The target is a ribosomal-protein-alanine N-acetyltransferase from Halovenus; the sequence shown may be one domain of it.

Target sequence: MVTIRDGRPTDHTKLRTIQENALSASSPGLLESGTRGPLGLVVADDNGPVGYVLVLESKETALLLELAVASARQGDGIGSALLEAALARVEAETVRLTAHAADSRVHRFYERHGFERRDVLDGYFESGDGIVFTKQL

Starting binder, a 91-residue minibinder: DEIEEFFEKGKKKKTIPEEIEEILEILADFLKTQREKYSISELIQLIKEILKSMLRRHGSNEEARSYLQYFIKAIEDGDPDDIELALELRI

All structures and binding effects here are computed, not measured, and experiments could disagree with them.

Our model estimates that I23A+F30T+Y38F+L46F strongly diminishes binding relative to the parent sequence, here the starting binder, which stays in place. In the parent, binder residues I23 and F30 lie on helix 2, I23 against target L63 and F30 against target P38 and L56, with the F30 backbone also hydrogen-bonded to S58. Y38, in the following loop, covers G37 and P38, and L46 on helix 3 meets S33, P38 and L39. The mutant has no reliable predicted placement, so its new contacts cannot be read. I23A and F30T both remove nonpolar bulk, which may weaken the hold of helix 2, but the four mutations are not separated.

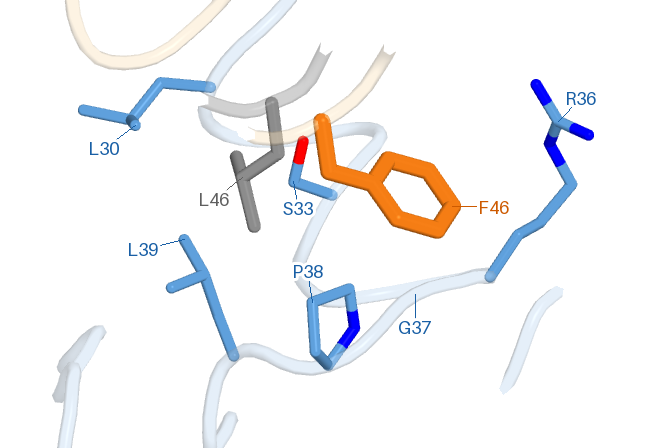
Close-up of L46F, with the old side chain in gray, the new one in orange and target residues L30, S33, R36, G37, P38 and L39 in blue. Throughout, dashed lines are the polar contacts of just the one model drawn; the text follows the consensus of the predictions, so the two can differ.

If E19R+I26V+D29K+R56K is made, the binder is predicted to bind the target far worse, and the parent sequence is unchanged. On helix 2, E19 pairs with target R96 and packs on L121. R19 instead sits near R96 with the same charge, while forming a salt bridge with D119 and touching L121 and V132. V26 still packs on T61 and L63 and adds L56, but the backbone hydrogen bond from position 26 to S58 is gone. K29 trades hydrogen bonds with S58 and the K59 backbone for a salt bridge with E60. On helix 3, K56 keeps the bond to the S26 backbone but loses the one to S27. Nearby, K14 and I16 let go of L121. The reversed charge beside R96 is a plausible contributor, though not an isolated one.

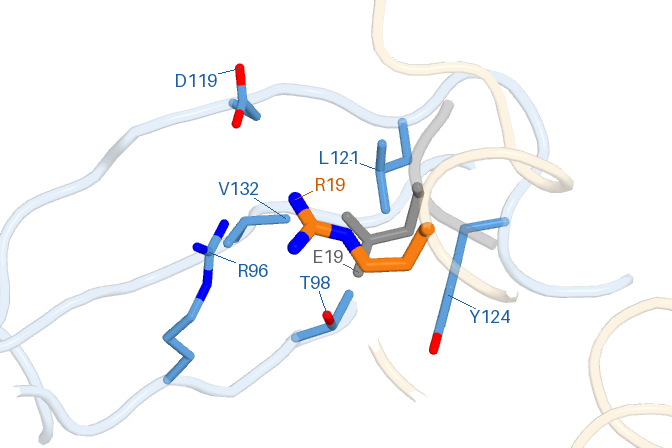
Close-up of E19R, with target residues R96, T98, D119, L121, Y124 and V132.

With L46A+E49A+S53L+H58A, the binder is expected to bind more tightly, and this mutant becomes the parent sequence. All four mutations lie on helix 3. A46 keeps only the L39 part of the old leucine's contact with S33, P38 and L39. A49 still touches G29, now also reaches L30, and its backbone hydrogen-bonds to S27. S53 makes only slight contact with the target, whereas L53 packs on S26, S27 and L30. A58 gives up the histidine's hydrogen bond to the Y124 backbone and its packing on Y124. Elsewhere L43 gains P38 and I50 gains L56 and L65, while the backbones of I26 and F30 lose their bonds to S58. The added nonpolar surface of L53 probably helps, but the mutations arrive together.

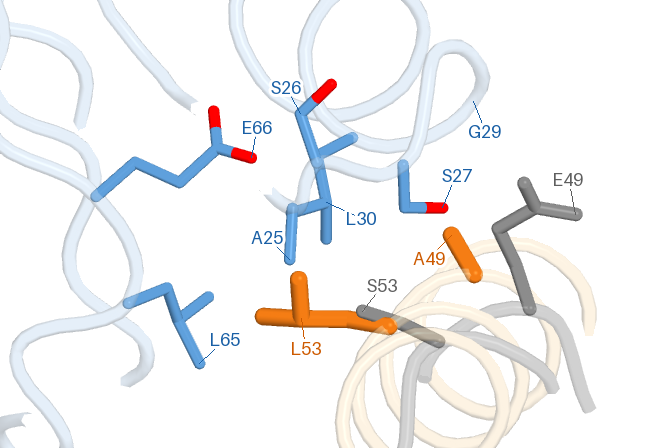
Close-up of S53L and E49A, with target residues A25, S26, S27, G29, L30, L65 and E66.

F30N+Q34H+I50L+A58N — predicted call: worse. The parent sequence stays. F30 packs on P38 and L56; N30 keeps L56 and hydrogen-bonds to the E57 backbone, but leaves P38. H34, also on helix 2, now packs on P38. On helix 3, L50 holds L65 but not L56, and N58 gains packing on Y124 and a backbone-to-backbone hydrogen bond with it. So the mutant gains polar contacts and is still predicted to be weaker. One likely reason is that a small polar side chain at position 30 replaces an aromatic one poorly beside proline and leucine.

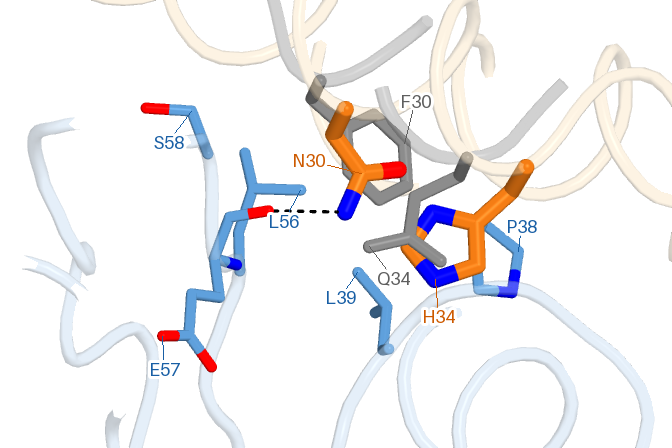
Close-up of F30N and Q34H, with target residues P38, L39, L56, E57 and S58.

In terms of predicted binding, K13D+I16V+R57E is neither a gain nor a loss relative to the parent sequence, which is kept. K13, in the loop before helix 2, packs on V120 and D122; D13 makes no lasting contact. V16 keeps the isoleucine's packing on L121 and Y124. Near the end of helix 3, R57 hydrogen-bonds to the L65 backbone and packs on Y124 and F125. E57 retains F125 and the backbone-to-backbone bond with E126, but not the rest. K14 also loses a backbone pairing with V120. The contacts do not show why these losses cost so little; perhaps the charged ends of K13 and R57 are largely exposed to water.

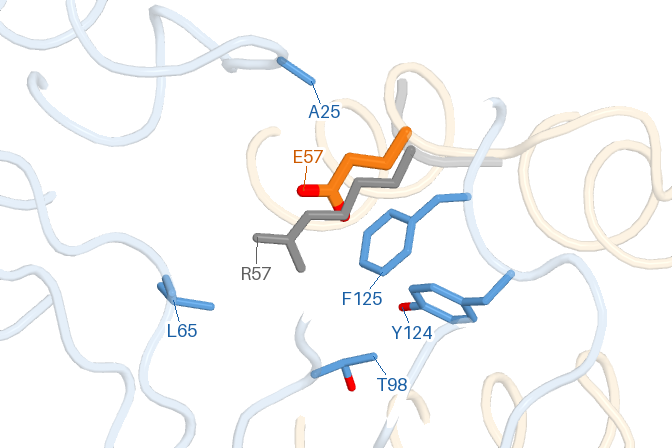
Close-up of R57E, with target residues A25, L65, T98, Y124 and F125.

Our model estimates that F7L+K13D+I50T+R57L does not appreciably change binding, so the parent sequence remains. Position 7 on helix 1 has no lasting target contact with either side chain, and D13 again leaves V120 and D122. T50 retains packing on L56 but drops L65. L57 packs on A25 and F125, without the arginine's hydrogen bonds. L27 gains contact with L56 and F30 with S58, while I16 loses L121. These small gains may offset the losses.

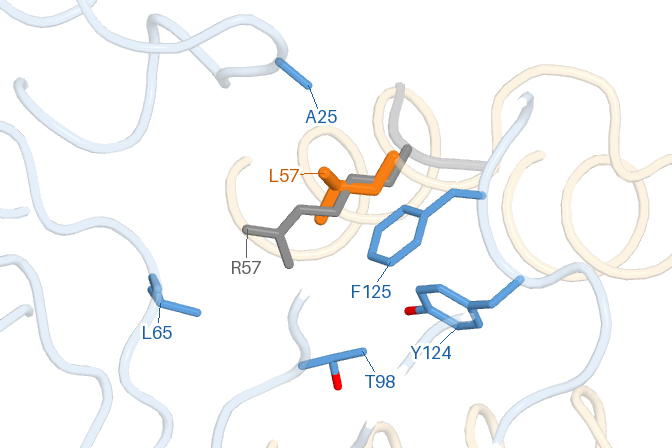
Close-up of R57L, with target residues A25, L65, T98, Y124 and F125.

If D29N+Y38W+E42D+R56F is made, the binder is predicted to bind the target about equally well, and the parent sequence does not change. W38 packs on G37 and P38 just as Y38 does, so one large aromatic ring seems able to stand in for another. N29 settles on K59, D42 remains at the margin of the interface near P38, and F56 packs on A25. The backbones of I26 and F30 regain hydrogen bonds to S58, whereas R57 loses its bond to the L65 backbone and I16 its contact with L121.

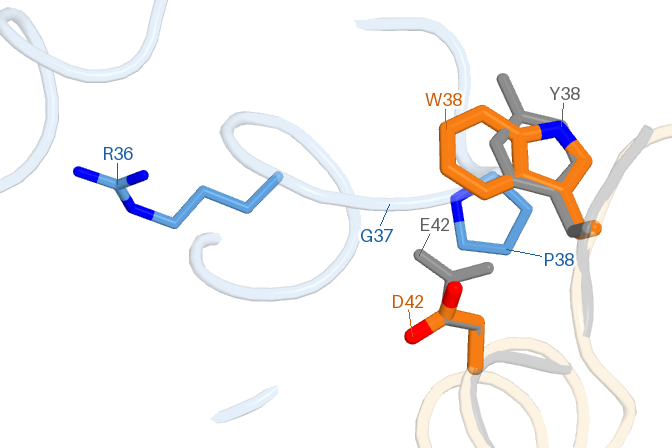
Close-up of Y38W and E42D, with target residues R36, G37 and P38.

With I50T+K52Q+M54R, the binder is expected to bind more tightly, and this mutant becomes the parent sequence. The mutations line helix 3. T50 again keeps L56 and loses L65, and position 52 stays at the edge, near S27, with either side chain. M54 hardly meets Y124, whereas R54 packs on it and hydrogen-bonds to its backbone. E19 also gains Y124, L27 gains L56 and F30 gains S58, while I16 loses L121 and Y124. The long, polar arginine offers both packing and hydrogen bonding, a likely source of the gain, although M54R is never tested alone.

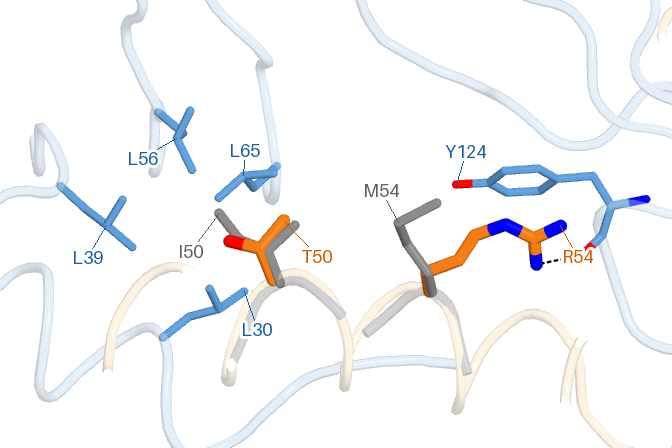
Close-up of I50T and M54R, with target residues L30, L39, L56, L65 and Y124.

E25Q+S60G+N61H — predicted call: no real difference. The parent sequence stays. Position 25 has no steady target contact before or after. In the loop after helix 3, S60 hydrogen-bonds to E126 through both backbone and side chain, and G60 loses both bonds. H61 gains a hydrogen bond to the D122 backbone and packs on G123. On helix 2, D29 loses its bond to the K59 backbone, but the backbones of I26 and F30 bond to S58. The exchange of polar contacts may simply balance out.

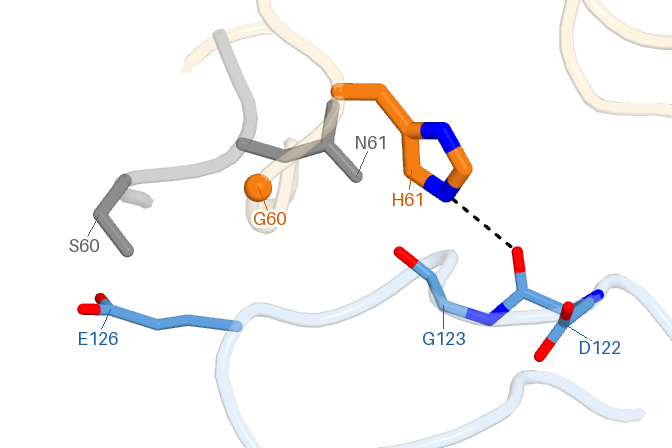
Close-up of N61H and S60G, with target residues D122, G123 and E126.

In terms of predicted binding, E5Q+K12V+D29E+F30R is a large step backward from the parent sequence, which is retained. Position 5 lacks lasting contact throughout, and K12 gives up only a marginal one with V120. E29 packs on K59 but loses the aspartate's hydrogen bonds to S58 and the K59 backbone. F30 packs on P38, L39, L56 and S58; R30 keeps P38 and L56 and hydrogen-bonds to the backbones of P38 and E57. T33 and Q34 lose their own bonds to the target backbone. The new bonds do not rescue the mutant, perhaps because a charged side chain suits this largely nonpolar patch poorly.

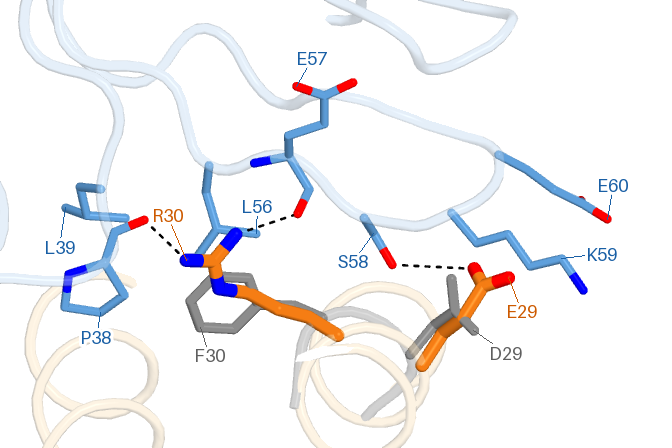
Close-up of F30R and D29E, with target residues P38, L39, L56, E57, S58, K59 and E60.

Our model estimates that E2V+F6M+E19N leaves binding about the same, and the parent sequence is unchanged. On helix 1, V2 loses the glutamate's salt bridge with R117 but packs on R117 and H107. M6 keeps the phenylalanine's contacts with D119 and V120 and adds R117 and I131. N19 stays on L121, leaves Y124 and hydrogen-bonds to the D122 backbone. New nonpolar packing on helix 1 may make up for the lost charge pair.

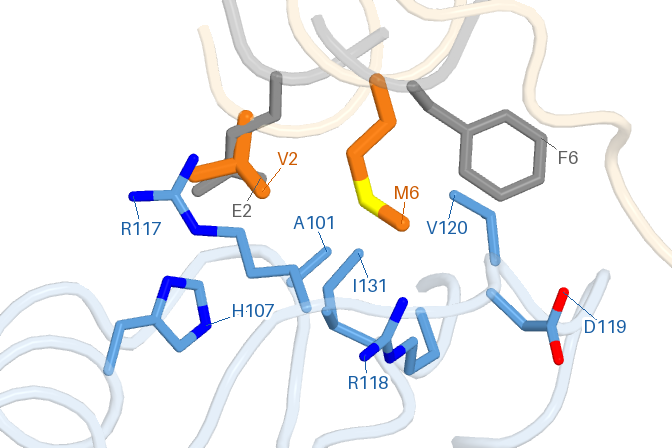
Close-up of F6M and E2V, with target residues A101, H107, R117, R118, D119, V120 and I131.

If I26V+D29E+Y38N+A46D is made, the binder is predicted to bind the target far worse, so the parent sequence stays. In the parent, I26 packs on T61 and L63, D29 hydrogen-bonds to S58 and the K59 backbone, Y38 covers G37 and P38, and A46 sits against P38 and L39. The model finds no dependable arrangement for the mutant, so no replacement contacts can be described. D46 would put a negative charge where a small nonpolar side chain meets proline and leucine, one possible reason among four mutations.

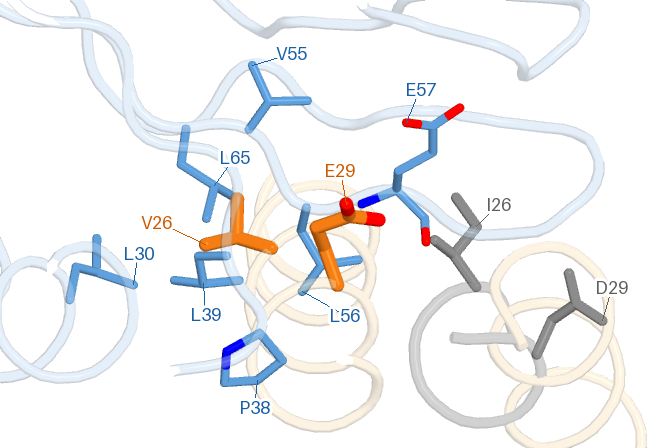
Close-up of I26V and D29E, with the mutant laid onto the earlier design's pose and target residues L30, P38, L39, V55, L56, E57 and L65.

With E2Q+A46E+A49L, the binder is expected to bind far less tightly, and the parent sequence is kept. The binder also shifts to a different pose. Q2 has no steady contact in place of the salt bridge with R117. E46 leaves P38 and L39 to hydrogen-bond with S58 and the K59 backbone, and L49 moves from G29 and L30 to K59. Both alanines lie close to the target, so larger side chains there may force the shift, though the two are not tested apart.

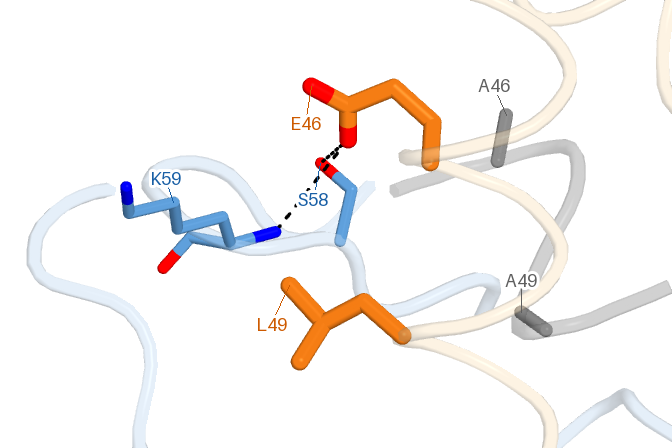
Close-up of A46E and A49L, with the old binder laid onto the new pose and target residues S58 and K59.

K13Y+I16S+E19L+L43A — predicted call: far worse. The parent sequence stays. Y13 loses the lysine's salt bridge with D129 and its packing on V120 and D122. S16 gives up a marginal contact with D122, L19 keeps L121 but not Y124, and A43 on helix 3 scarcely reaches P38. K14 loses its backbone pairings with V120 and D122. Shrinking the nonpolar side chains at positions 16 and 43 may loosen the packing, but the shares of the four mutations are unknown.

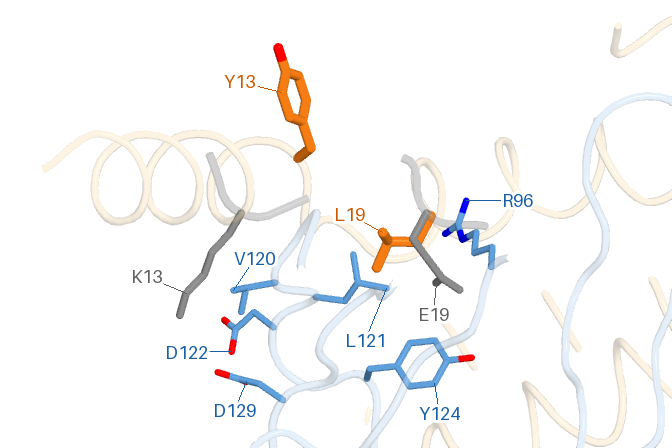
Close-up of E19L and K13Y, with target residues R96, V120, L121, D122, Y124 and D129.

In terms of predicted binding, K11L+D29E+R56E is neither a clear gain nor a clear loss relative to the parent sequence, which remains. L11, in the loop after helix 1, now packs on R117, R118 and V120, where K11 has only a glancing contact with R118. E29 hardly touches S58 and K59 and loses the aspartate's hydrogen bonds. E56 packs on A25 instead of P28 and loses the bond to the S26 backbone. Backbone hydrogen bonds from K12 to V120 and from I26 and F30 to S58 appear, and may offset these losses.

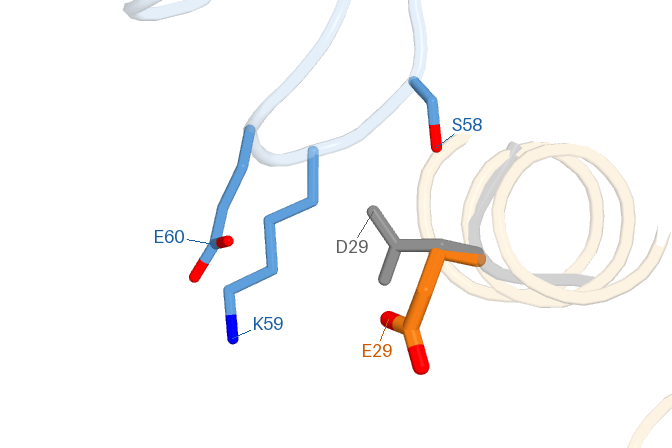
Close-up of D29E, with target residues S58, K59 and E60.

Our model estimates that E5Q+F30E+Q34E+R57L diminishes binding, and the parent sequence is not replaced. E30 packs on L56, E57 and S58 but abandons P38 and L39. E34 loses the glutamine's hydrogen bond to the E57 backbone. L57 keeps its packing on Y124 and F125 and the backbone pairing with E126, but not the arginine's side-chain bonds to Y124 and the L65 backbone. Position 5 again makes no steady contact. Negative charges at positions 30 and 34, close to the target's own E57, are a reasonable suspect.

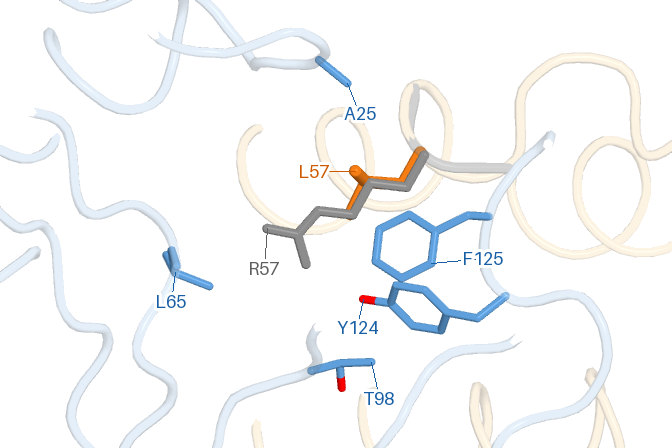
Close-up of R57L, with target residues A25, L65, T98, Y124 and F125.

The best design overall is the I50T+K52Q+M54R mutant, which also carries L46A+E49A+S53L+H58A. It is predicted to bind far better than the starting binder.

Final binder: DEIEEFFEKGKKKKTIPEEIEEILEILADFLKTQREKYSISELIQAIKATLQLRLRRAGSNEEARSYLQYFIKAIEDGDPDDIELALELRI

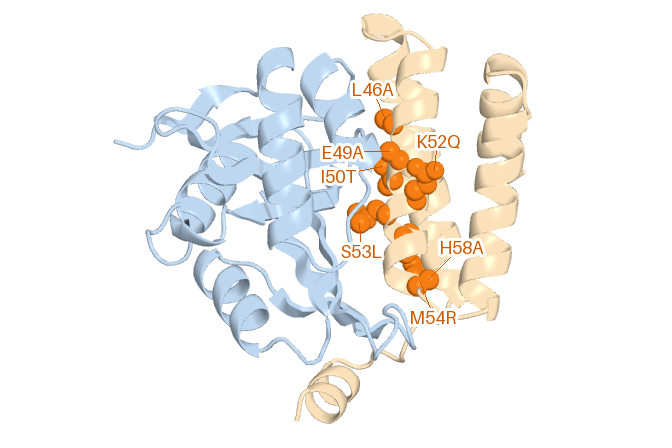
The whole final complex, with the target in pale blue, the binder in pale orange and the side chains that differ from the start as orange spheres.

What the predictions favor for this target is a nonpolar core with charged and hydrogen-bonding residues around it. Position 30 carries much of that core against P38, L39 and L56, and calls for a large aromatic side chain: threonine, asparagine, arginine and glutamate all appear in weaker mutants, though always with other mutations. Position 38 also suits an aromatic over G37 and P38. Tryptophan is tolerated there, while phenylalanine and asparagine occur only in failed combinations and remain unresolved. Keeping isoleucine at positions 23 and 26 is the cautious choice, since their replacements appear only in much weaker mutants.

On helix 3, the predictions favor small, uncharged residues at positions 46 and 49, leucine at 53 and arginine at 54, where it can engage Y124. Acidic residues at 46 and a bulky one at 49 are best avoided. Around the rim, E19 and E22 suit the positive charge of R96, and K14 suits D119. Asparagine is tolerated at 19, but arginine and leucine there appear only in much weaker mutants. Positions 13, 29, 56 and 57 are more forgiving, each accepting at least one substitution without a predicted loss, so they offer room for change. A new hydrogen bond at the edge, however, should not be bought by giving up the nonpolar core.